An arginine projected from one of the target's strands, in a site that also offered three aspartates and several exposed hydrophobic side chains. The target was a bacterial nucleotidyltransferase family protein, and its partner an 89-residue minibinder.

Target sequence: MFDIYNELRKLTTGLERDRIEYALCGGLAMAVHGYVRATVDIDLLVLSEQLESVIEVAQRLGYDLKSSPMEFADGKVVIYRATKAFPGSEDYLSVDLVLVTDEIRSIWESREKVKLTHGILTVVSRQGLIELKQLRGNKQDMADIDRLKGESDEP

Starting binder: NENEILLERMRKLKEILKEKYKDYKLKVTVKKIFNIFKLLIAIEVDEKEFEEISKEVRKLAKELGIDYHDYIVVQVTPEQFENIKEVDV

Folding the sequences together gives this model.
Amino acid sequence: MFDIYNELRKLTTGLERDRIEYALCGGLAMAVHGYVRATVDIDLLVLSEQLESVIEVAQRLGYDLKSSPMEFADGKVVIYRATKAFPGSEDYLSVDLVLVTDEIRSIWESREKVKLTHGILTVVSRQGLIELKQLRGNKQDMADIDRLKGESDEP
Amino acid sequence: NENEILLERMRKLKEILKEKYKDYKLKVTVKKIFNIFKLLIAIEVDEKEFEEISKEVRKLAKELGIDYHDYIVVQVTPEQFENIKEVDV
């Protein structure tokens, strides 16, 4: 978990330096909204017109293992994946770049800035995270939705 | 128990891929990240073949009940291929 936050910081710093917009989603966005769970990927919303620039930033940071693009929900969710292998270990970390399609546009527009110890992070809103997870709807997504909707009942 | 089911499916996928692509530079290994298992499938091919193989791997994974979160298919250079350790699933 500690290393994944360092990797996120490096990615977002690189994107910001190159004036590339993003919004954190997925399991790390769950943690930002107060619902920490085990997560093994970094998930970012990115604009289609900036995708190549995002991939170049990721490659400079060691995410140089390429995957073919993936489509879900009848093309409403399009994901590009880049993976980093860590020298001296057998671990690897994927960055999933979720394209801002028409179906995701309102989620993108509602993104928020959150102040952290090491800077400002752009993240999908709580409602935006619910909506994005509803598009995929797998078991983990449904569990995350339950947590997000029930947050007022948790300590 | 759920992890054991997933690992058995991953072993089956590895067996299928090793036979189907026996003439290719292909490595299939598993990583445990926290309590999450992920299958890494690395192949050294050109872009056109990589796209075709990626589609076939996704089809086979779906048929075996392996979710897309549970595996990663990567195109590798010769140096990257050499650096990947292949362990039994």

That arginine was the target's R81, and the aspartates were D41, D43 and D96. The binder's third strand made backbone hydrogen bonds to target K66, S67 and R81, while its first two strands lay against target V40 and Y92. All structures and binding effects described here were computed, and none was measured in a laboratory. Each design was built on, and compared with, the best so far, which I call the working design.

## Design 1: F50L

F50L left the binder's predicted hold on the target about as it was. In the binder's second helix, F50 had rested against target K66, S67 and S68. The smaller leucine lost K66 but still covered both serines, so an aromatic ring seemed dispensable here. The starting binder remained the working design.

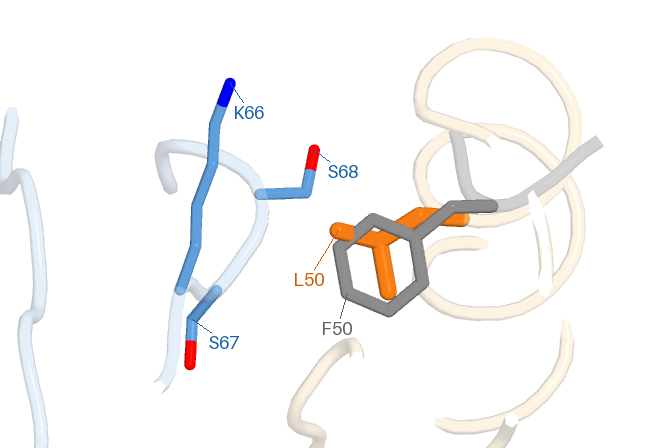
F50L beside target K66, S67 and S68, with the old side chain in gray, the new one in orange and target residues in blue. The close-ups each come from a single predicted structure, whose polar contacts are dashed; some don't hold up in repeat predictions, and the text doesn't count them.

## Design 2: K85E

K85E came out likely on par with the working design. This binder loop lysine had lain against target E90, and glutamate put like charges close together. The reversal cost little, perhaps because a loop side chain can leave its charge in water. It was not kept.

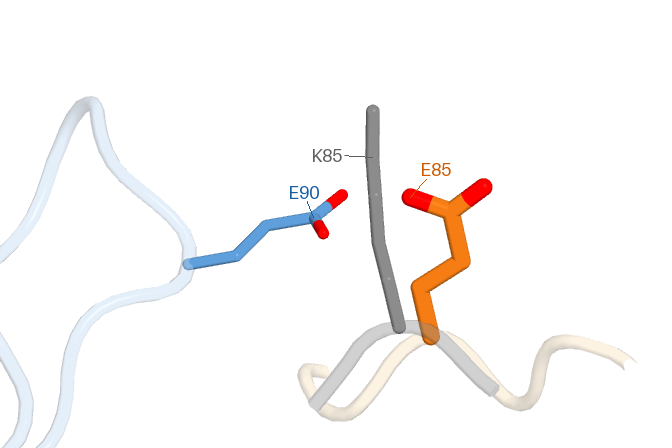
K85E near target E90.

## Design 3: F50Y

With F50Y, the modelled complex seemed more loosely bound. Tyrosine still touched target S67 and S68 and added a hydrogen bond to the S68 backbone, but lost K66. Leucine had lost K66 without penalty, so that could hardly be the whole reason. Possibly the hydroxyl cost more to pull from water than its new bond repaid.

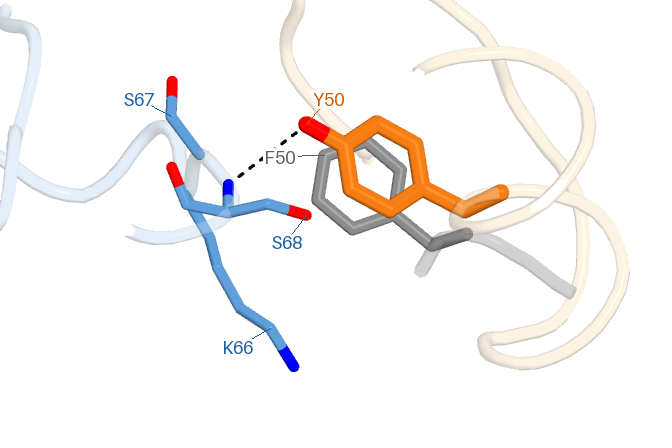
F50Y against target K66, S67 and S68.

## Design 4: K38E

When K38E was made, predicted binding stayed put. On the binder's second strand, K38 had formed a salt bridge with target D41 while sitting close to the positive R81. Glutamate faced a like charge in D41 instead, but gained packing and a backbone hydrogen bond with target Y92. These effects may have cancelled, and the lysine stayed.

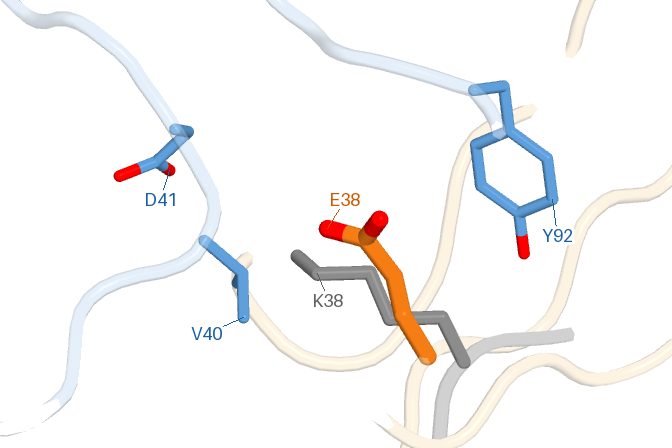
K38E among target V40, D41 and Y92.

## Design 5: I33V and I36V

The computed verdict on I33V with I36V was essentially unchanged binding. The two isoleucines, on the binder's first and second strands, had both touched target V40. The valines still did, although position 36 no longer reached target A38. Slightly shorter hydrophobic side chains apparently sufficed, but neither was adopted.

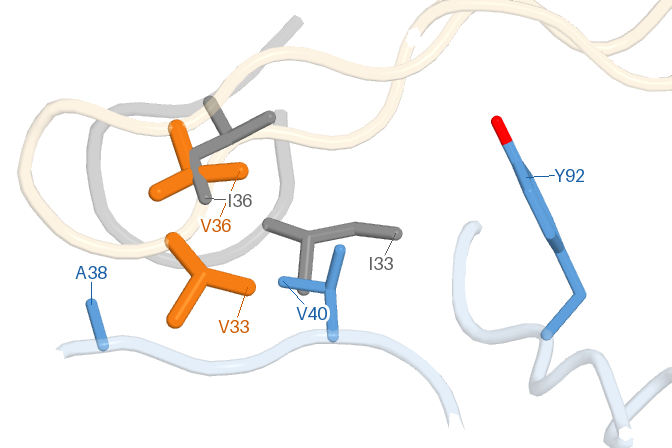
I33V and I36V near target A38, V40 and Y92.

## Design 6: H69K

H69K tightened the binder's predicted grip. In the loop before the binder's third strand, H69 had made a hydrogen bond to target R136. Lysine gave that up and formed salt bridges with target D41, D43 and D96. A long, flexible side chain with a full positive charge suits such an acidic cluster, and this presumably outweighed the nearness of target R81. This became the working design.

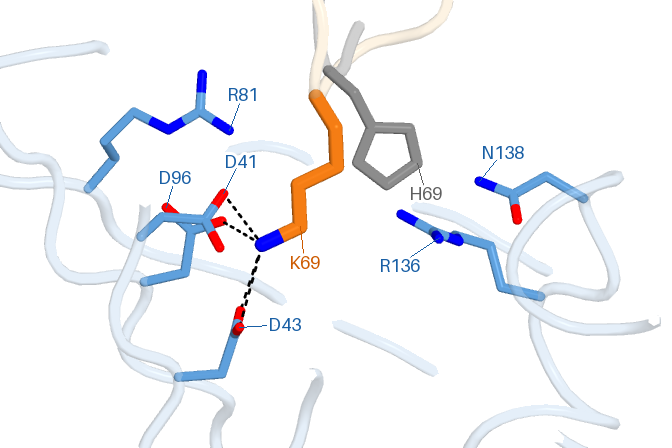
H69K with target D41, D43, R81, D96 and R136.

## Design 7: Y68M

Y68M was predicted to bind less tightly than the working design. This binder loop tyrosine had nestled against target M70, F72, I79 and R136, hydrogen bonding to R136 and, through the backbone, to R81. Methionine retained only M70 and F72. A broad ring with a polar tip seemed to serve this mixed surface in a way a flexible chain could not, and Y68 stayed.

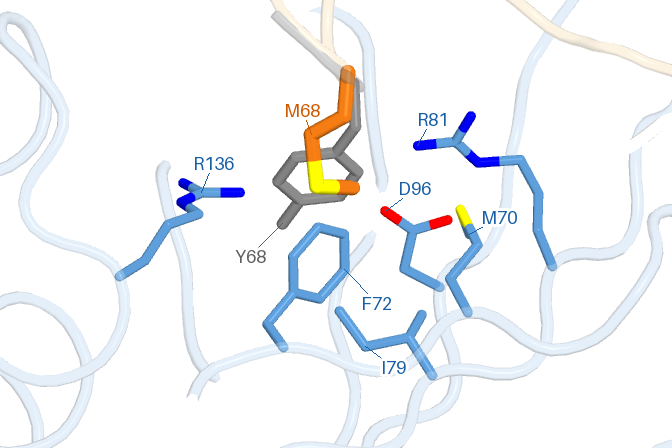
Y68M with target M70, F72, I79, R81 and R136.

## Design 8: I36V and E47L

With I36V and E47L, the modelled complex seemed about as tightly bound as before. Binder V36 again kept target V40 and lost A38. In the binder's second helix, leucine removed the salt bridge from E47 to target K66 and found no lasting contact of its own. That ion pair appeared to matter little, and the pair of changes was set aside.

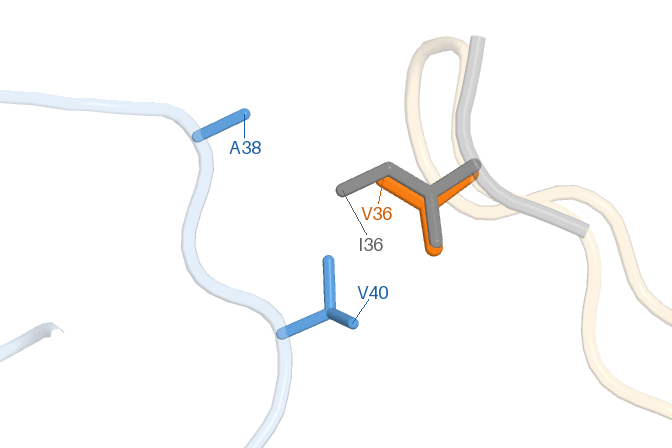
I36V beside target A38 and V40.

## Design 9: Y68H and I72K

When Y68H and I72K went in together, predicted binding went down. Histidine preserved the binder tyrosine's contacts except for target I79. On the third strand, K72 traded the isoleucine's packing on target T83 for a salt bridge with D41 and contacts with S94 and the like-charged R81.

Meanwhile binder K69 lost D41, so the two lysines may have competed for it. Either change could have been responsible, and neither was kept.

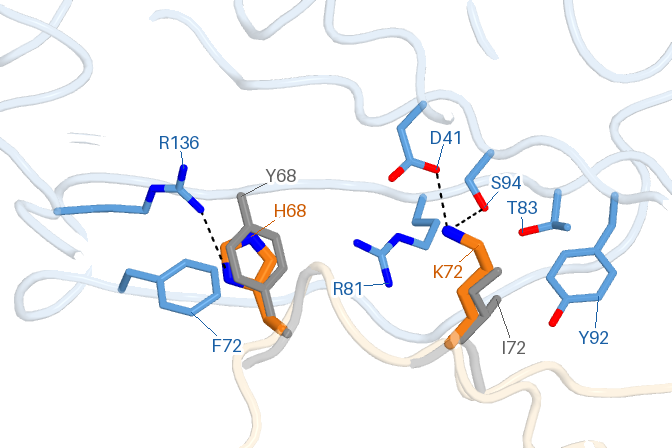
Y68H and I72K among target D41, F72, R81, T83, S94 and R136.

## Design 10: N3R and I36F

The prediction for N3R with I36F was improved binding. Position 3, in the binder's first helix, had no stable target contact before or after. Phenylalanine at 36 kept target A38 and V40 and extended to T39. Nearby, binder I33 gained target Y92 and binder F34 gained target F2, although binder K69 lost its bridge to D41.

Fuller hydrophobic coverage was a plausible explanation, but the two changes were not tested separately. Both entered the working design.

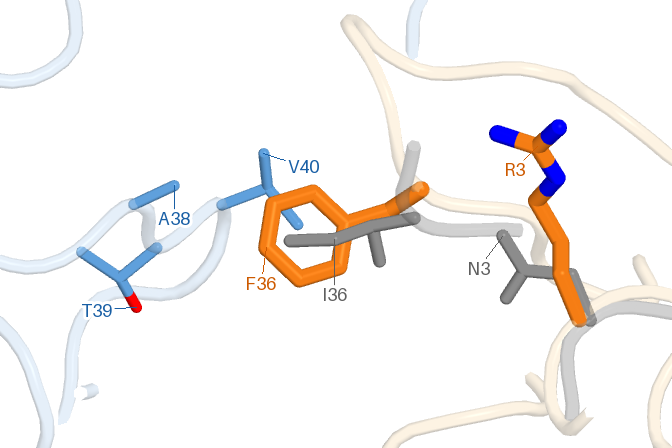
N3R and I36F, with target A38, T39 and V40.

## Design 11: F36Y

F36Y loosened the binder's modelled hold. Tyrosine still touched target A38 and V40 but lost T39, while binder I33 slipped off target F2 and Y92, and binder F34 off target M1. The added hydroxyl apparently shifted the ring and unsettled its neighbours, so phenylalanine stayed.

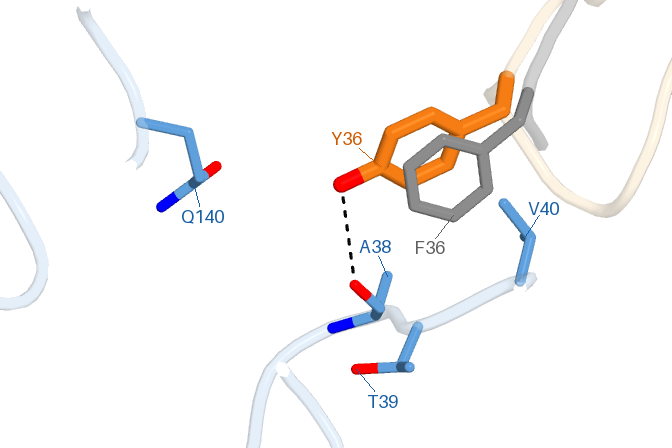
F36Y near target A38, T39, V40 and Q140.

## Design 12: F36M and R58K

F36M with R58K came out likely looser than the working design. Methionine, like tyrosine, held target A38 and V40 but missed T39, and the binder's I33 and F34 each lost a contact. In the second helix, R58 had leaned on target M70, whereas lysine touched F72 and hydrogen bonded to the E71 backbone. The loss echoed F36Y, though R58K may have contributed. Both were dropped.

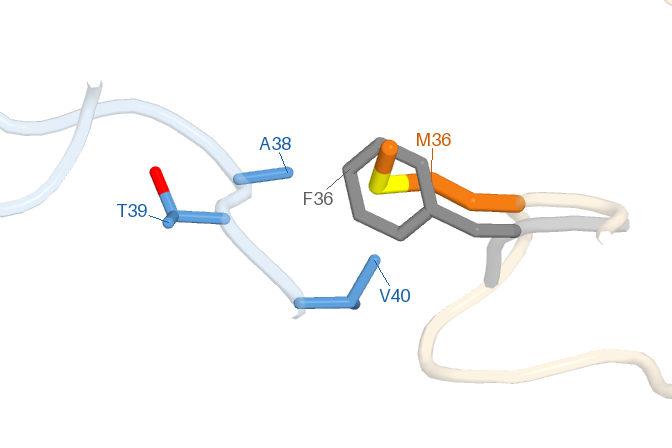
F36M beside target A38, T39 and V40.

## Design 13: Y71N and V74I

With Y71N and V74I, the predicted complex seemed far more loosely bound. Both lay on the binder's third strand. N71 lost the backbone hydrogen bond to target R81, and I74 exchanged packing on target L65 for a backbone bond to S67. Binder Y68 also lost target I79 and R81, while binder K69 moved against target M70, F72 and I79.

The strand and its preceding loop seemed to have shifted. Asparagine favors strands less than tyrosine does, but the blame could not be assigned to one change, and both were discarded.

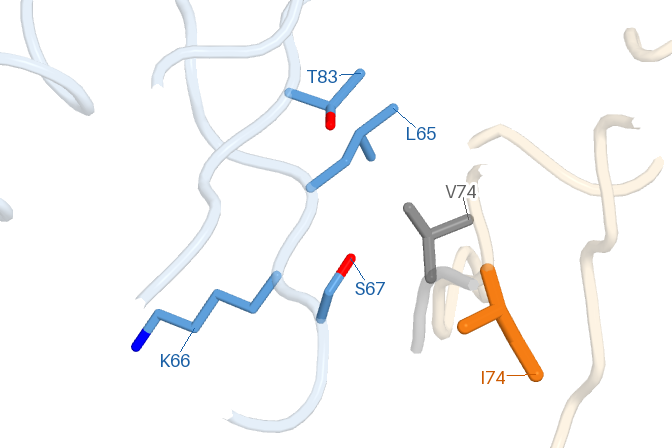
V74I with target L65, K66, S67 and T83.

## Design 14: I33E

When I33E was introduced, computed binding fell. On the binder's first strand, I33 had touched target F2, V40 and Y92. Glutamate lost all three and sat near the like-charged D91, and neighbouring binder F34 lost target F2 and V40. A carboxylate evidently suited this hydrophobic patch poorly, so isoleucine stayed.

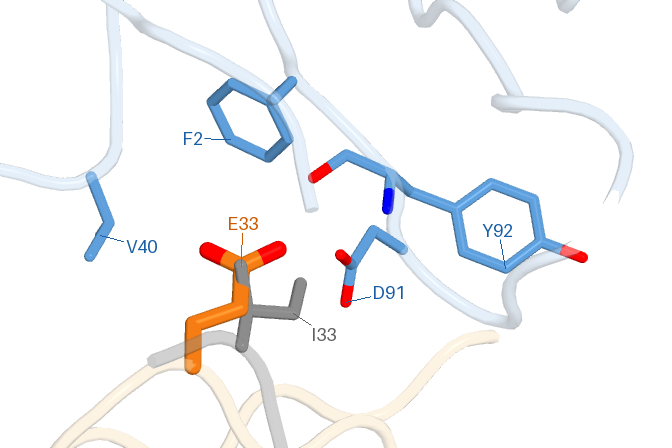
I33E among target F2, V40, D91 and Y92.

## Design 15: D67Q

The modelled verdict on D67Q was unchanged binding. This binder loop aspartate had hydrogen bonded to target N138, which the longer glutamine only grazed. The bond was probably worth little, as is common where water can replace a partner. The working design stood.

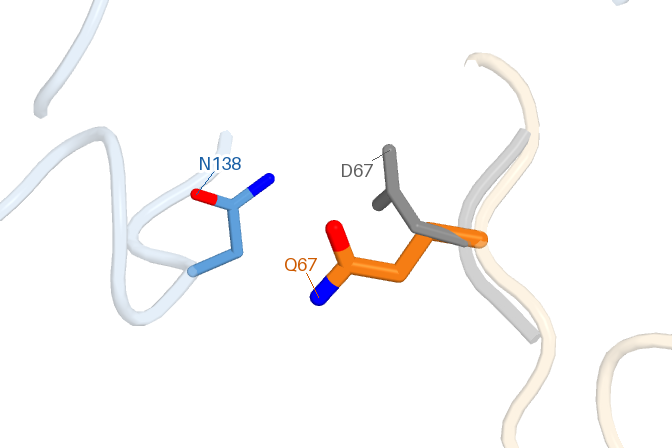
D67Q near target N138.

## Design 16: E2Q and Y71F

E2Q with Y71F left the predicted hold much as it was. Glutamine in the binder's first helix gave up the salt bridge to target K139, while F71 preserved the backbone bond to target R81. Binder S54 and R58 gained hydrogen bonds to target S68. The tyrosine hydroxyl seemed unnecessary with the ring retained, but neither change was carried forward.

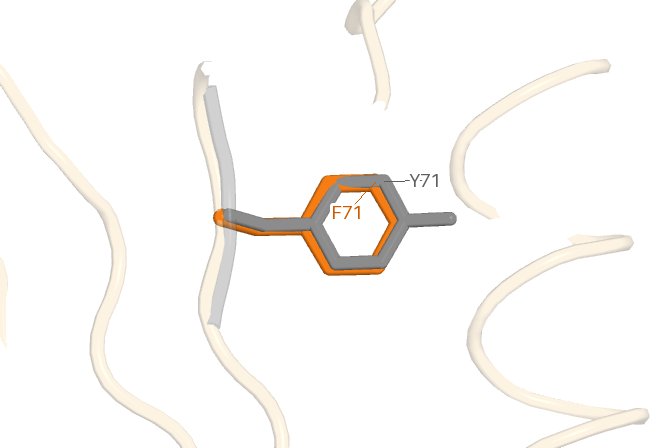
Y71F, with no target residue close enough to be drawn.

## Design 17: I33A and F36Y

I33A with F36Y was expected to bind more weakly than the working design. Alanine lost the binder's contacts with target F2, V40 and Y92. Y36 added a hydrogen bond to the target A38 backbone but again missed T39, and binder F34 lost target M1 and F2. Since F36Y had already weakened predicted binding alone, the alanine's share was uncertain. Neither was retained.

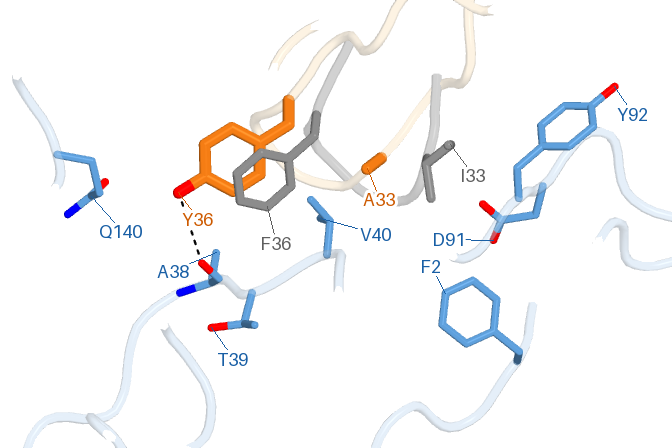
I33A and F36Y among target F2, A38, T39, V40, D91 and Y92.

## What the predictions favored

The best overall was design 10, carrying N3R, I36F and H69K, with a confidently modelled interface and far better predicted binding than the start.

Final binder: NEREILLERMRKLKEILKEKYKDYKLKVTVKKIFNFFKLLIAIEVDEKEFEEISKEVRKLAKELGIDYKDYIVVQVTPEQFENIKEVDV

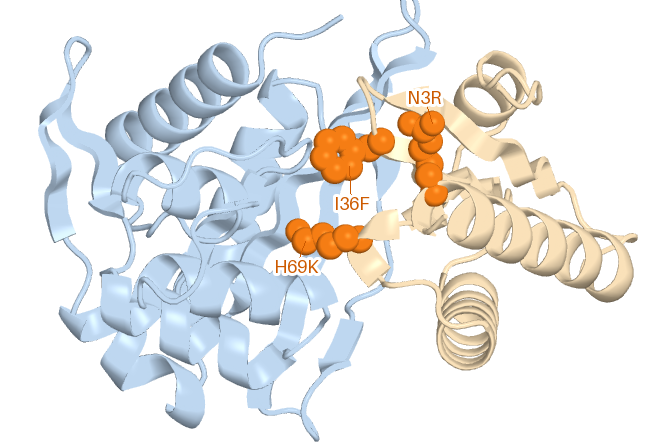
The whole final complex, with the target in pale blue, the binder in pale orange and the side chains that differ from the start as orange spheres.

The predictions favored lysine at binder position 69, facing target D43 and D96. Its bridge to D41 seemed optional, being absent from the best design and present in several weaker ones. Beside it, they favored tyrosine at 68, spanning target M70, F72, I79 and R136. The binder's third strand supplied backbone bonds to target K66, S67 and R81, and was best left with an aromatic residue at 71 and valine at 74.

Around target F2, V40 and Y92, the models preferred hydrophobic binder side chains: a branched one at 33 alongside F34, and phenylalanine at 36, the only residue tried there that reached target T39. Binder position 50 accepted phenylalanine or leucine, while the charges at 2, 38, 47, 67 and 85 appeared negotiable.

The predictions argued against tyrosine at binder positions 36 or 50, an acid at 33 and methionine at 68. They also disfavored Y68H with I72K, F36M with R58K and, most strongly, Y71N with V74I.